# Minibinder mutations against a Mycobacteroides DUF3558 protein

The target is a DUF3558 domain-containing protein from Mycobacteroides: MTSLRAACALTLAITCASCGQPDRPEPVASEAPTSALAPLDLGRSDGTTFDPCHAFTPSELRNWGLTPQQVYAVGGVNTGLRGCEWESASNTEIWNLNMFVSNVTVQSMWDKGEKKIAVAGVDAAQHQEPEMCVVTLPAQRSSVSVNLGGDSGRAGIDLCAKAVEIAKGTLPKIPK

The starting design is an 80-residue minibinder: SNDRVFEATVGDDIYDVTVDDDDLMIIKSRKGGRLPPLNVLAVLGDPDYSDDDIIEYIKLVLKGVMPKKEIKEVKPRKTK

This is the structural model for those sequences.
């Protein structure tokens, strides 16, 4: 019974070492502190203030061929992704847009083999499949994915051309 | 490669999941579309995660039970 008390006392003595053991100071001392930001937590999506769910007017969404009412919204800055989905407005061209923010970067997507493309002079990543096209844009310290998906071959549009079109309209909304 | 690759059925949809050796997770719906790339350790919060933990994450994020216009906070990172 006295052994529990002795173990607790030794644990408190180790806490004294933390008084002389700074938990974070040395890891960031190698670079100018204002430019050497800590790596972002990839379990969050807080590297940009861009909000895909509220960035566009109903007219902008309709101009892309979307019904302006969101199907759903998910996540927040404290989760690994955040974003919204819209459905195409057509009865014959069936596709959707998912626009997400993630702290995974465009560089990471290039390093994994995604195609480098230019969108309005901005370097982006593209991934293409028969029923899907994803264009990933830089957004401050995060990325924004413009993700288009078809349904059972019913998209009826060039998904990558549409993804680039939407990406071009998205870039002016993304904070610098 | 050392990638973890598996297929997840969630409701009526099938997802192809790949996690590479840098913990980059790609989740693709067979109906079309893809989640943004995610760091699996960061979103699950447990280095000993399983395929079932990823499936539960998919259920929380992609197939949530909430109606339109409801924003749901995703909490895949539990202190287990």
């Amino acid at each position: 019974m006295t052994s529990l008390r002795a173990a607790c006392a030794l644990t408190l003595a180790i806490t004294c070492a933390s008084c002389g053991q700074p938990d974070r100071p040395e890891p960031v001392a190698s670079e100018a502190p204002t430019s050497a930001l800590a790596p972002l937590d990839l379990g969050r999506s807080d590297g940009t203030t861009f909000d895909p769910c509220h960035a566009f007017t109903p007219s902008e969404l309709r101009n892309w061929g979307l019904t302006p009412q969101q199907v759903y919204a998910v996540g927040g800055v404290n989760t690994g992704l955040r974003g919204c989905e819209w459905e195409s407005a057509s009865n014959t061209e069936i596709w959707n847009l998912n626009m997400f923010v993630s702290n995974v970067t465009v560089q990471s997507m290039w390093d994994k083999g995604e195609k480098k493309i230019a969108v309005a002079g901005v370097d982006a990543a593209q991934h293409q499949e028969p029923e899907m096209c994803v264009v990933t844009l830089p957004a401050q310290r995060s990325s924004v994915s413009v993700n288009l998906g078809g349904d059972s071959g019913r998209a009826g549009i060039d998904l990558c051309a549409k993804a680039v079109e939407i990406a071009k309209g998205t870039l002016p909304k993304i904070p610098k | 490669s050392n990638d973890r690759v598996f297929e997840a059925t969630v409701g009526d949809d099938i997802y192809d999941v790949t996690v590479d050796d840098d913990d980059l997770m790609i989740i693709k719906s067979r109906k079309g579309g893809r989640l943004p790339p995610l760091n699996v350790l960061a979103v699950l919060g447990d280095p000993d995660y399983s395929d079932d933990d990823i499936i539960e994450y998919i259920k929380l994020v992609l197939k949530g039970v909430m109606p339109k216009k409801e924003i749901k906070e995703v909490k895949p990172r539990k202190t287990k």

The target site spans strands, loops and helical segments. It offers nonpolar surface at Val74, Leu81, Phe100, Met109 and Met132, charges at Lys112, Glu114 and Glu129, and polar groups at Ser102, Asn103 and Asn147. All structures here are models, and all binding outcomes are predictions drawn from them rather than measurements.

## The first helix and the central loop

A42L enlarges an alanine in the binder's first helix that rests against target Leu42. Predicted affinity decreases sharply, and the mutant has no reliable placement on the target. The position may lack room for a leucine.

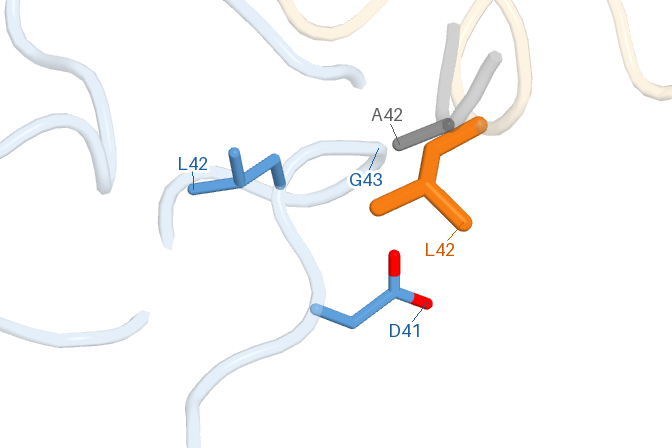
A42L near target Asp41, Leu42 and Gly43, with the old side chain gray, the new one orange and target residues blue. The close-ups each come from a single predicted structure, whose polar contacts are dashed; the text follows the consensus of the predictions, so the two can differ.

L38M/A42V/E73L changes the same alanine, a loop leucine lying against target Leu81, and a loop glutamate with no stable contact. This mutant badly underperforms the starting design in silico. Its binding geometry is uncertain, and although crowding at binder position 42 is plausible again, the three effects cannot be separated.

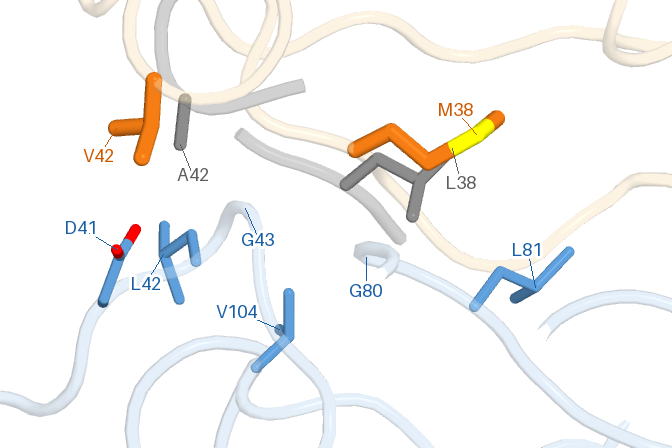
A42V and L38M, with target Leu42, Gly80, Leu81 and Val104.

R34Q replaces a central loop arginine that forms a salt bridge with target Glu114, lies against His127, Met132 and Val134, and makes a backbone hydrogen bond to Asn147. The modelled interaction gets weaker, leaving no dependable complex. Glutamine is shorter and neutral, so the loss probably reflects both reach and charge.

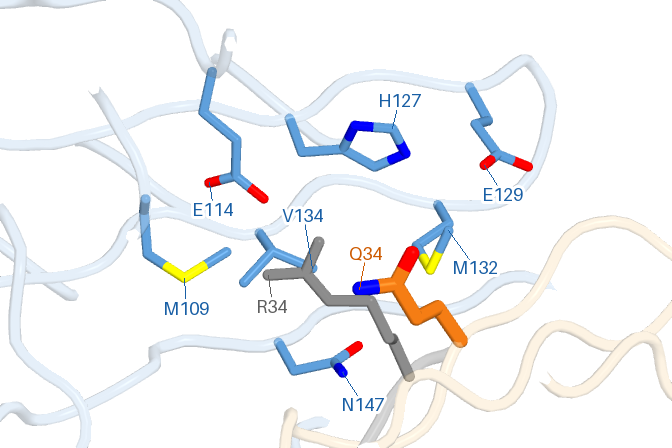
R34Q overlaid on the earlier pose, with target Glu114, His127, Met132 and Asn147.

R34I/K72R puts isoleucine in place of that arginine and swaps a loop lysine that has no lasting target partner. A large decrease in predicted affinity follows, with no clear binding mode. Losing the bridge to target Glu114 is a likely cause, though this pair alone cannot establish it.

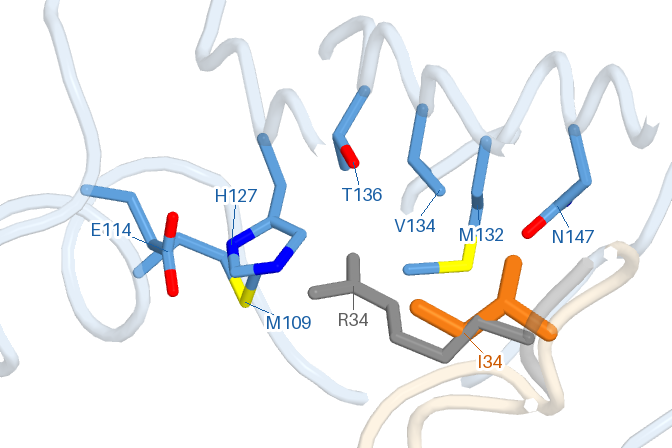
R34I among target Met109, Glu114, His127, Met132 and Val134.

P37N alters a loop proline that touches target Met109. The modelled interaction becomes much weaker, and new contacts cannot be assigned. Proline supplies a nonpolar ring and restrains the backbone, and a flexible, polar asparagine probably does neither job.

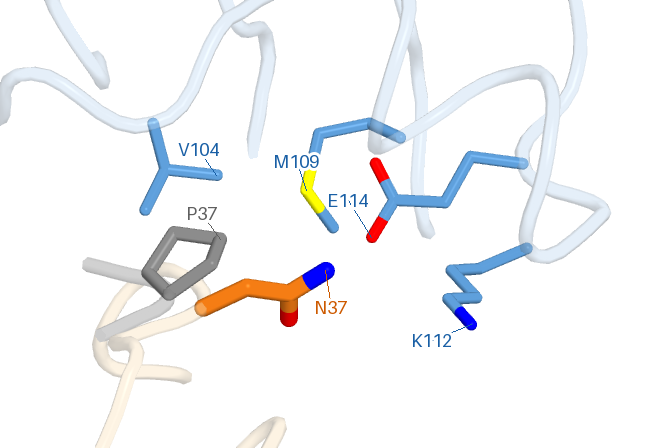
P37N overlaid on the earlier pose, with target Val104, Met109 and Lys112.

## The periphery and the loop contacts

K69R exchanges a binder loop lysine that only grazes target Gln69 and Val71. Predicted affinity is essentially unchanged, so the mutation is not kept. The arginine finds no stable partner. As the binder shifts, its Met66 meets target Thr79 and its Leu35 leaves target Leu81, changes that may offset each other.

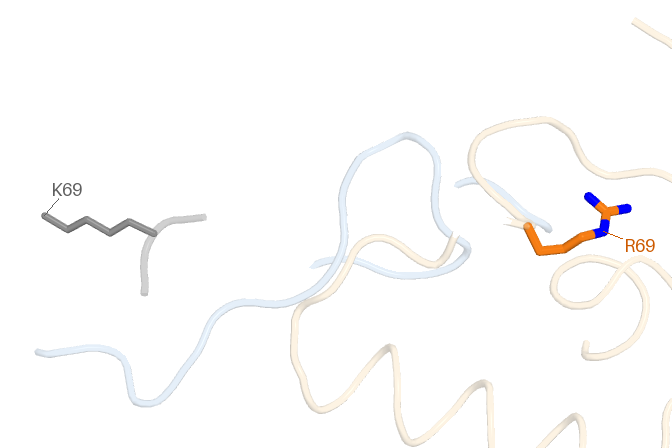
K69R, with the old binder overlaid on the new pose and no target residue close enough to draw.

K28R/P37Q/L38S changes three contacting residues: strand residue Lys28 pairs with target Glu129 and touches Met132, while Pro37 and Leu38 meet target Met109 and Leu81. In silico, the mutant underperforms by a wide margin and has no well-defined position. Making two nonpolar loop residues polar could be responsible, but no single mutation is isolated.

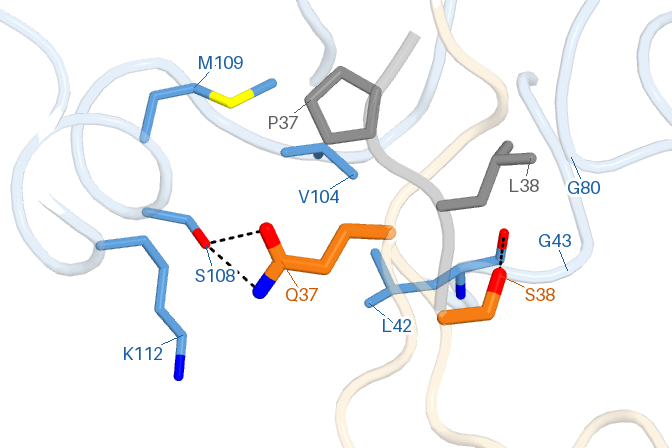
P37Q and L38S, with target Gly80, Val104, Met109 and Lys112.

K68N removes the charge from a binder loop lysine with no consistent target contact. Predicted affinity decreases. The complex becomes uncertain, and the contacts do not explain why.

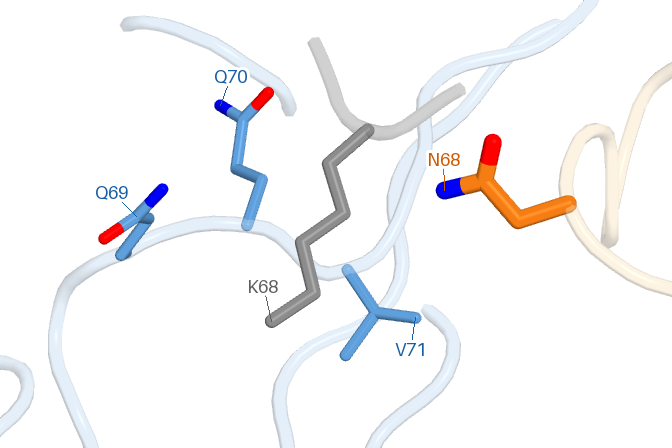
K68N overlaid on the earlier pose, beside target Gln69, Gln70 and Val71.

A42T places threonine where the helix alanine meets target Leu42. The modelled interaction weakens greatly, with no trustworthy arrangement of the chains. Together with A42L, this suggests that the starting design needs a small residue here. Threonine's branching may also disfavor the helix.

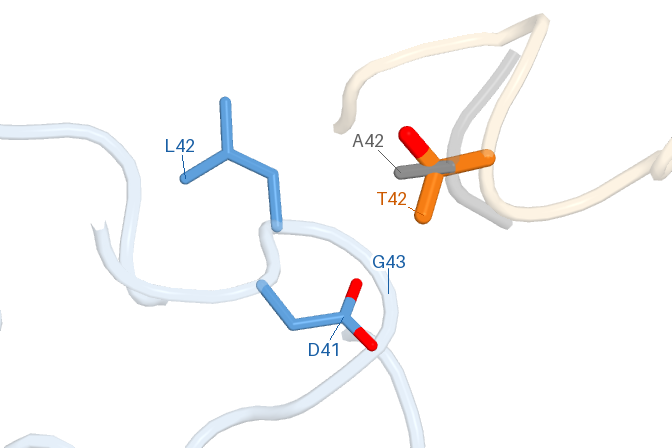
A42T overlaid on the earlier pose, beside target Asp41, Leu42 and Gly43.

R34I, now alone, replaces the arginine that pairs with target Glu114 and covers His127, Met132 and Val134. Predicted affinity falls steeply, and the binder cannot be placed reliably. K72R is therefore not needed for the earlier loss. Isoleucine fares worse than glutamine, perhaps because it lacks flexibility and polarity as well as charge.

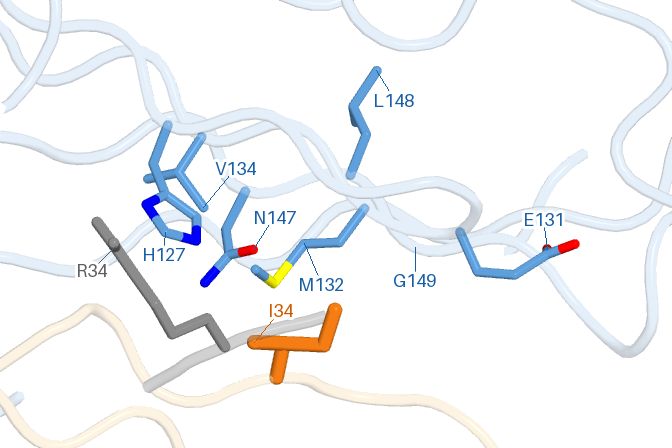
R34I with target His127, Met132, Val134 and Asn147.

D20V substitutes an aspartate in the binder's second strand that just brushes target Lys112. The mutant heavily underperforms the best design so far in silico, yielding no credible complex. So faint a contact hardly explains this, although a negative charge can attract a lysine from a distance.

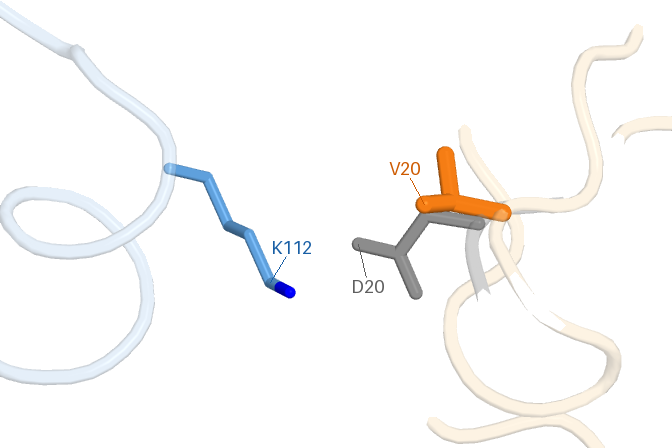
D20V overlaid on the earlier pose, near target Lys112.

N39S shortens a loop asparagine that leans on target Leu42. The result is a far weaker modelled interaction with unresolved geometry. Serine may be too short to support the local packing or the loop's shape. The starting sequence remains the best design so far.

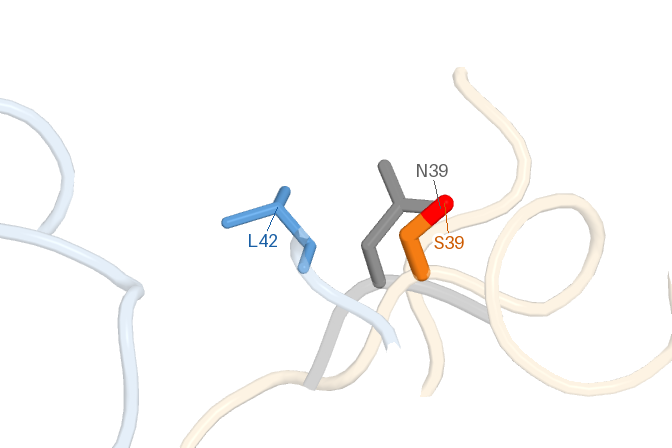
N39S beside target Leu42.

## The second helix and the target's strands

L60D puts a charge in the binder's second helix, replacing a leucine that makes no sustained target contact. Predicted affinity increases, and this mutant becomes the best design so far. The binder repositions, but Asp60 also has no stable partner, so direct contacts do not account for the gain.

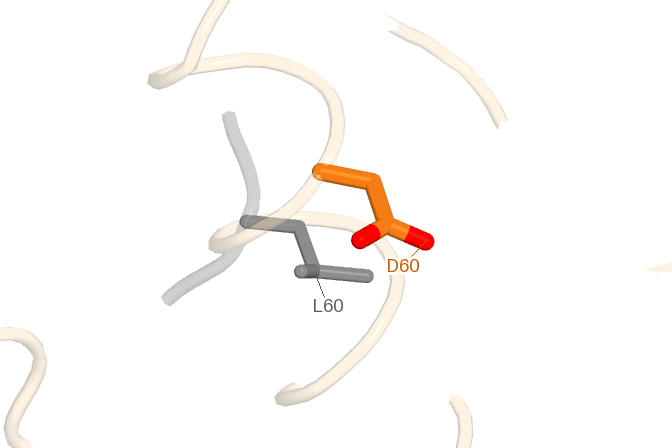
L60D, with no target residue close enough to draw.

I26F/N39D/V65L is made on top of L60D. Binder Asn39 touches target Leu42, whereas Ile26 in the third strand and Val65 in the second helix have no persistent contacts. The mutant outperforms its parent in silico, and all three mutations carry forward.

In the shifted complex, binder Asp39 makes a backbone hydrogen bond to target Asn103, Leu65 reaches target Val74, and Phe26 has no steady partner. Binder Tyr57 now rests on target Thr79 and hydrogen-bonds to its backbone. Meanwhile, binder Lys28, Ala42 and Val61 lose their respective links to target Glu129, Leu42 and Leu81. Leucine's extra reach may help, and aspartate, unlike serine, preserves asparagine's shape, but the credit cannot be divided.

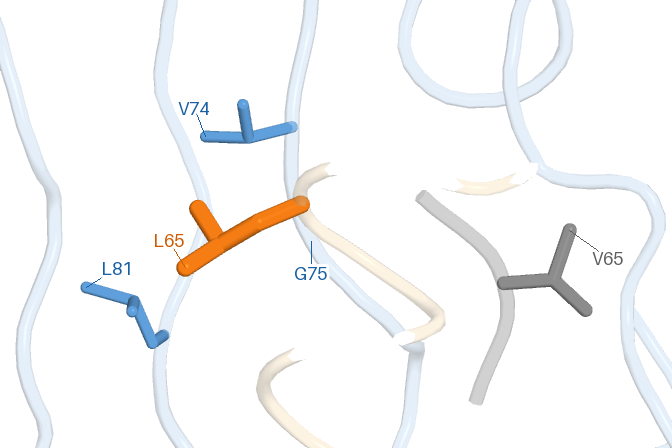
V65L, with the old binder overlaid on the new pose, near target Val74, Gly75 and Leu81.

G33F adds an aromatic ring at a central loop glycine with no regular target contact. The modelled interaction gets stronger, making this the best design so far. The pose adjusts, Phe33 settles against target Asn98 and Phe100, and binder Leu35 gains contact with target Leu81. The ring probably covers surface that glycine leaves exposed.

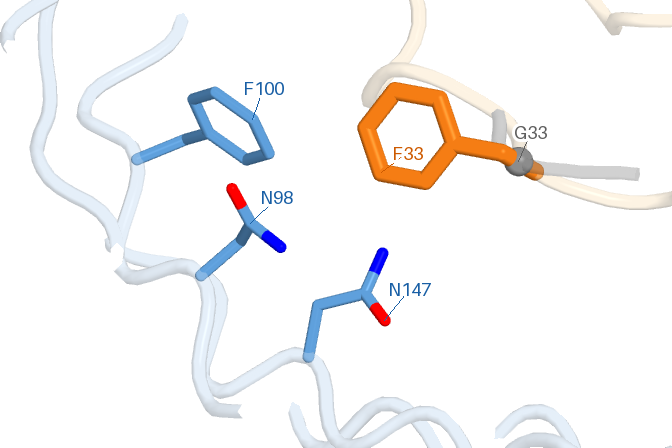
G33F with target Asn98, Phe100 and Asn147.

E70D/P76V changes a loop glutamate and a fourth-strand proline, neither in stable contact with the target. Predicted affinity increases over the best design so far, and both mutations are kept. Neither new residue engages the target, but the binder moves: its Asp22 lies against target Lys112, and its Gly64 forms a backbone-to-backbone hydrogen bond with target Gly75. The effect appears indirect and could come from either mutation or both.

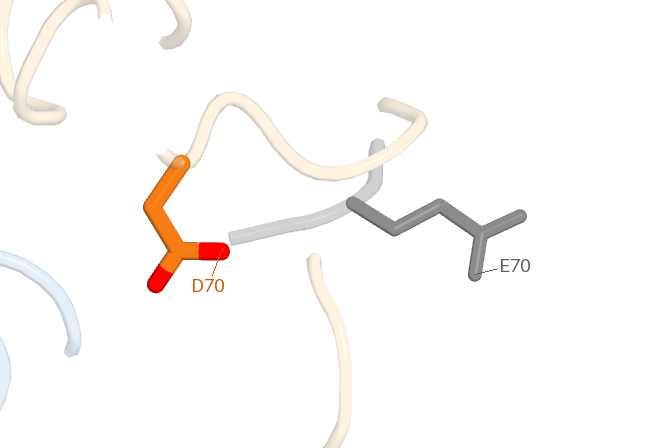
E70D, with the old binder overlaid on the new pose and no target residue close enough to draw.

## The whole interface

The best design overall carries I26F/G33F/N39D/L60D/V65L/E70D/P76V: SNDRVFEATVGDDIYDVTVDDDDLMFIKSRKGFRLPPLDVLAVLGDPDYSDDDIIEYIKDVLKGLMPKKDIKEVKVRKTK

It far outperforms the starting design in silico, and its interface is predicted with confidence.

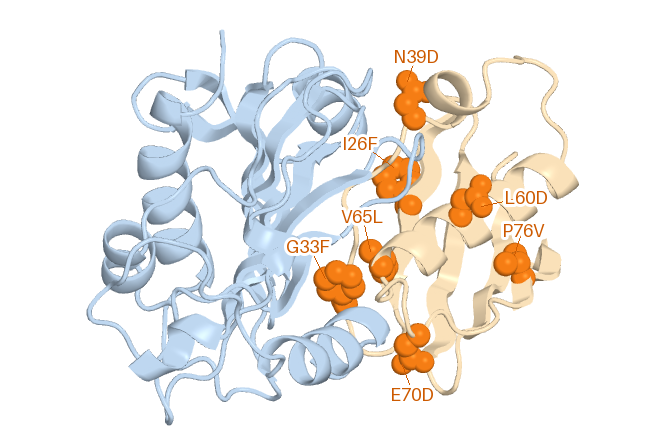
The final complex, with the target pale blue, the binder pale orange and side chains that differ from the start as orange spheres.

The predictions favor a binder built around the loop at positions 33 to 39. An aromatic residue suits position 33, which touches target Arg5 and Phe100 in the final model. Position 34 calls for arginine's length and charge, pairing with target Glu114 while lying on His127 and Met132. Nonpolar Leu35, Pro36 and Leu38 cover the patch formed by target Leu81 and Phe100, and Pro37 fits against target Val104 and Met109. Position 39 accommodates asparagine or aspartate.

Two regions flank this loop. In one, binder Asp20 and Asp22 form salt bridges with target Lys112, Leu24 and Phe26 press against that lysine, and binder Lys28 again pairs with target Glu129. In the other, the second helix sets Tyr57 and Val61 on target Thr79, Gly64 against target Gly75, and Leu65 on target Val74.

The predictions disfavor shorter, neutral residues at binder position 34, polar replacements for Pro37, serine at 39, valine at 20 and, at least in the starting pose, residues larger than alanine at 42. They favor preserving the loop's charged anchor and nonpolar core while adding packing beside them, and checking even noncontacting positions, which can move predicted affinity in either direction.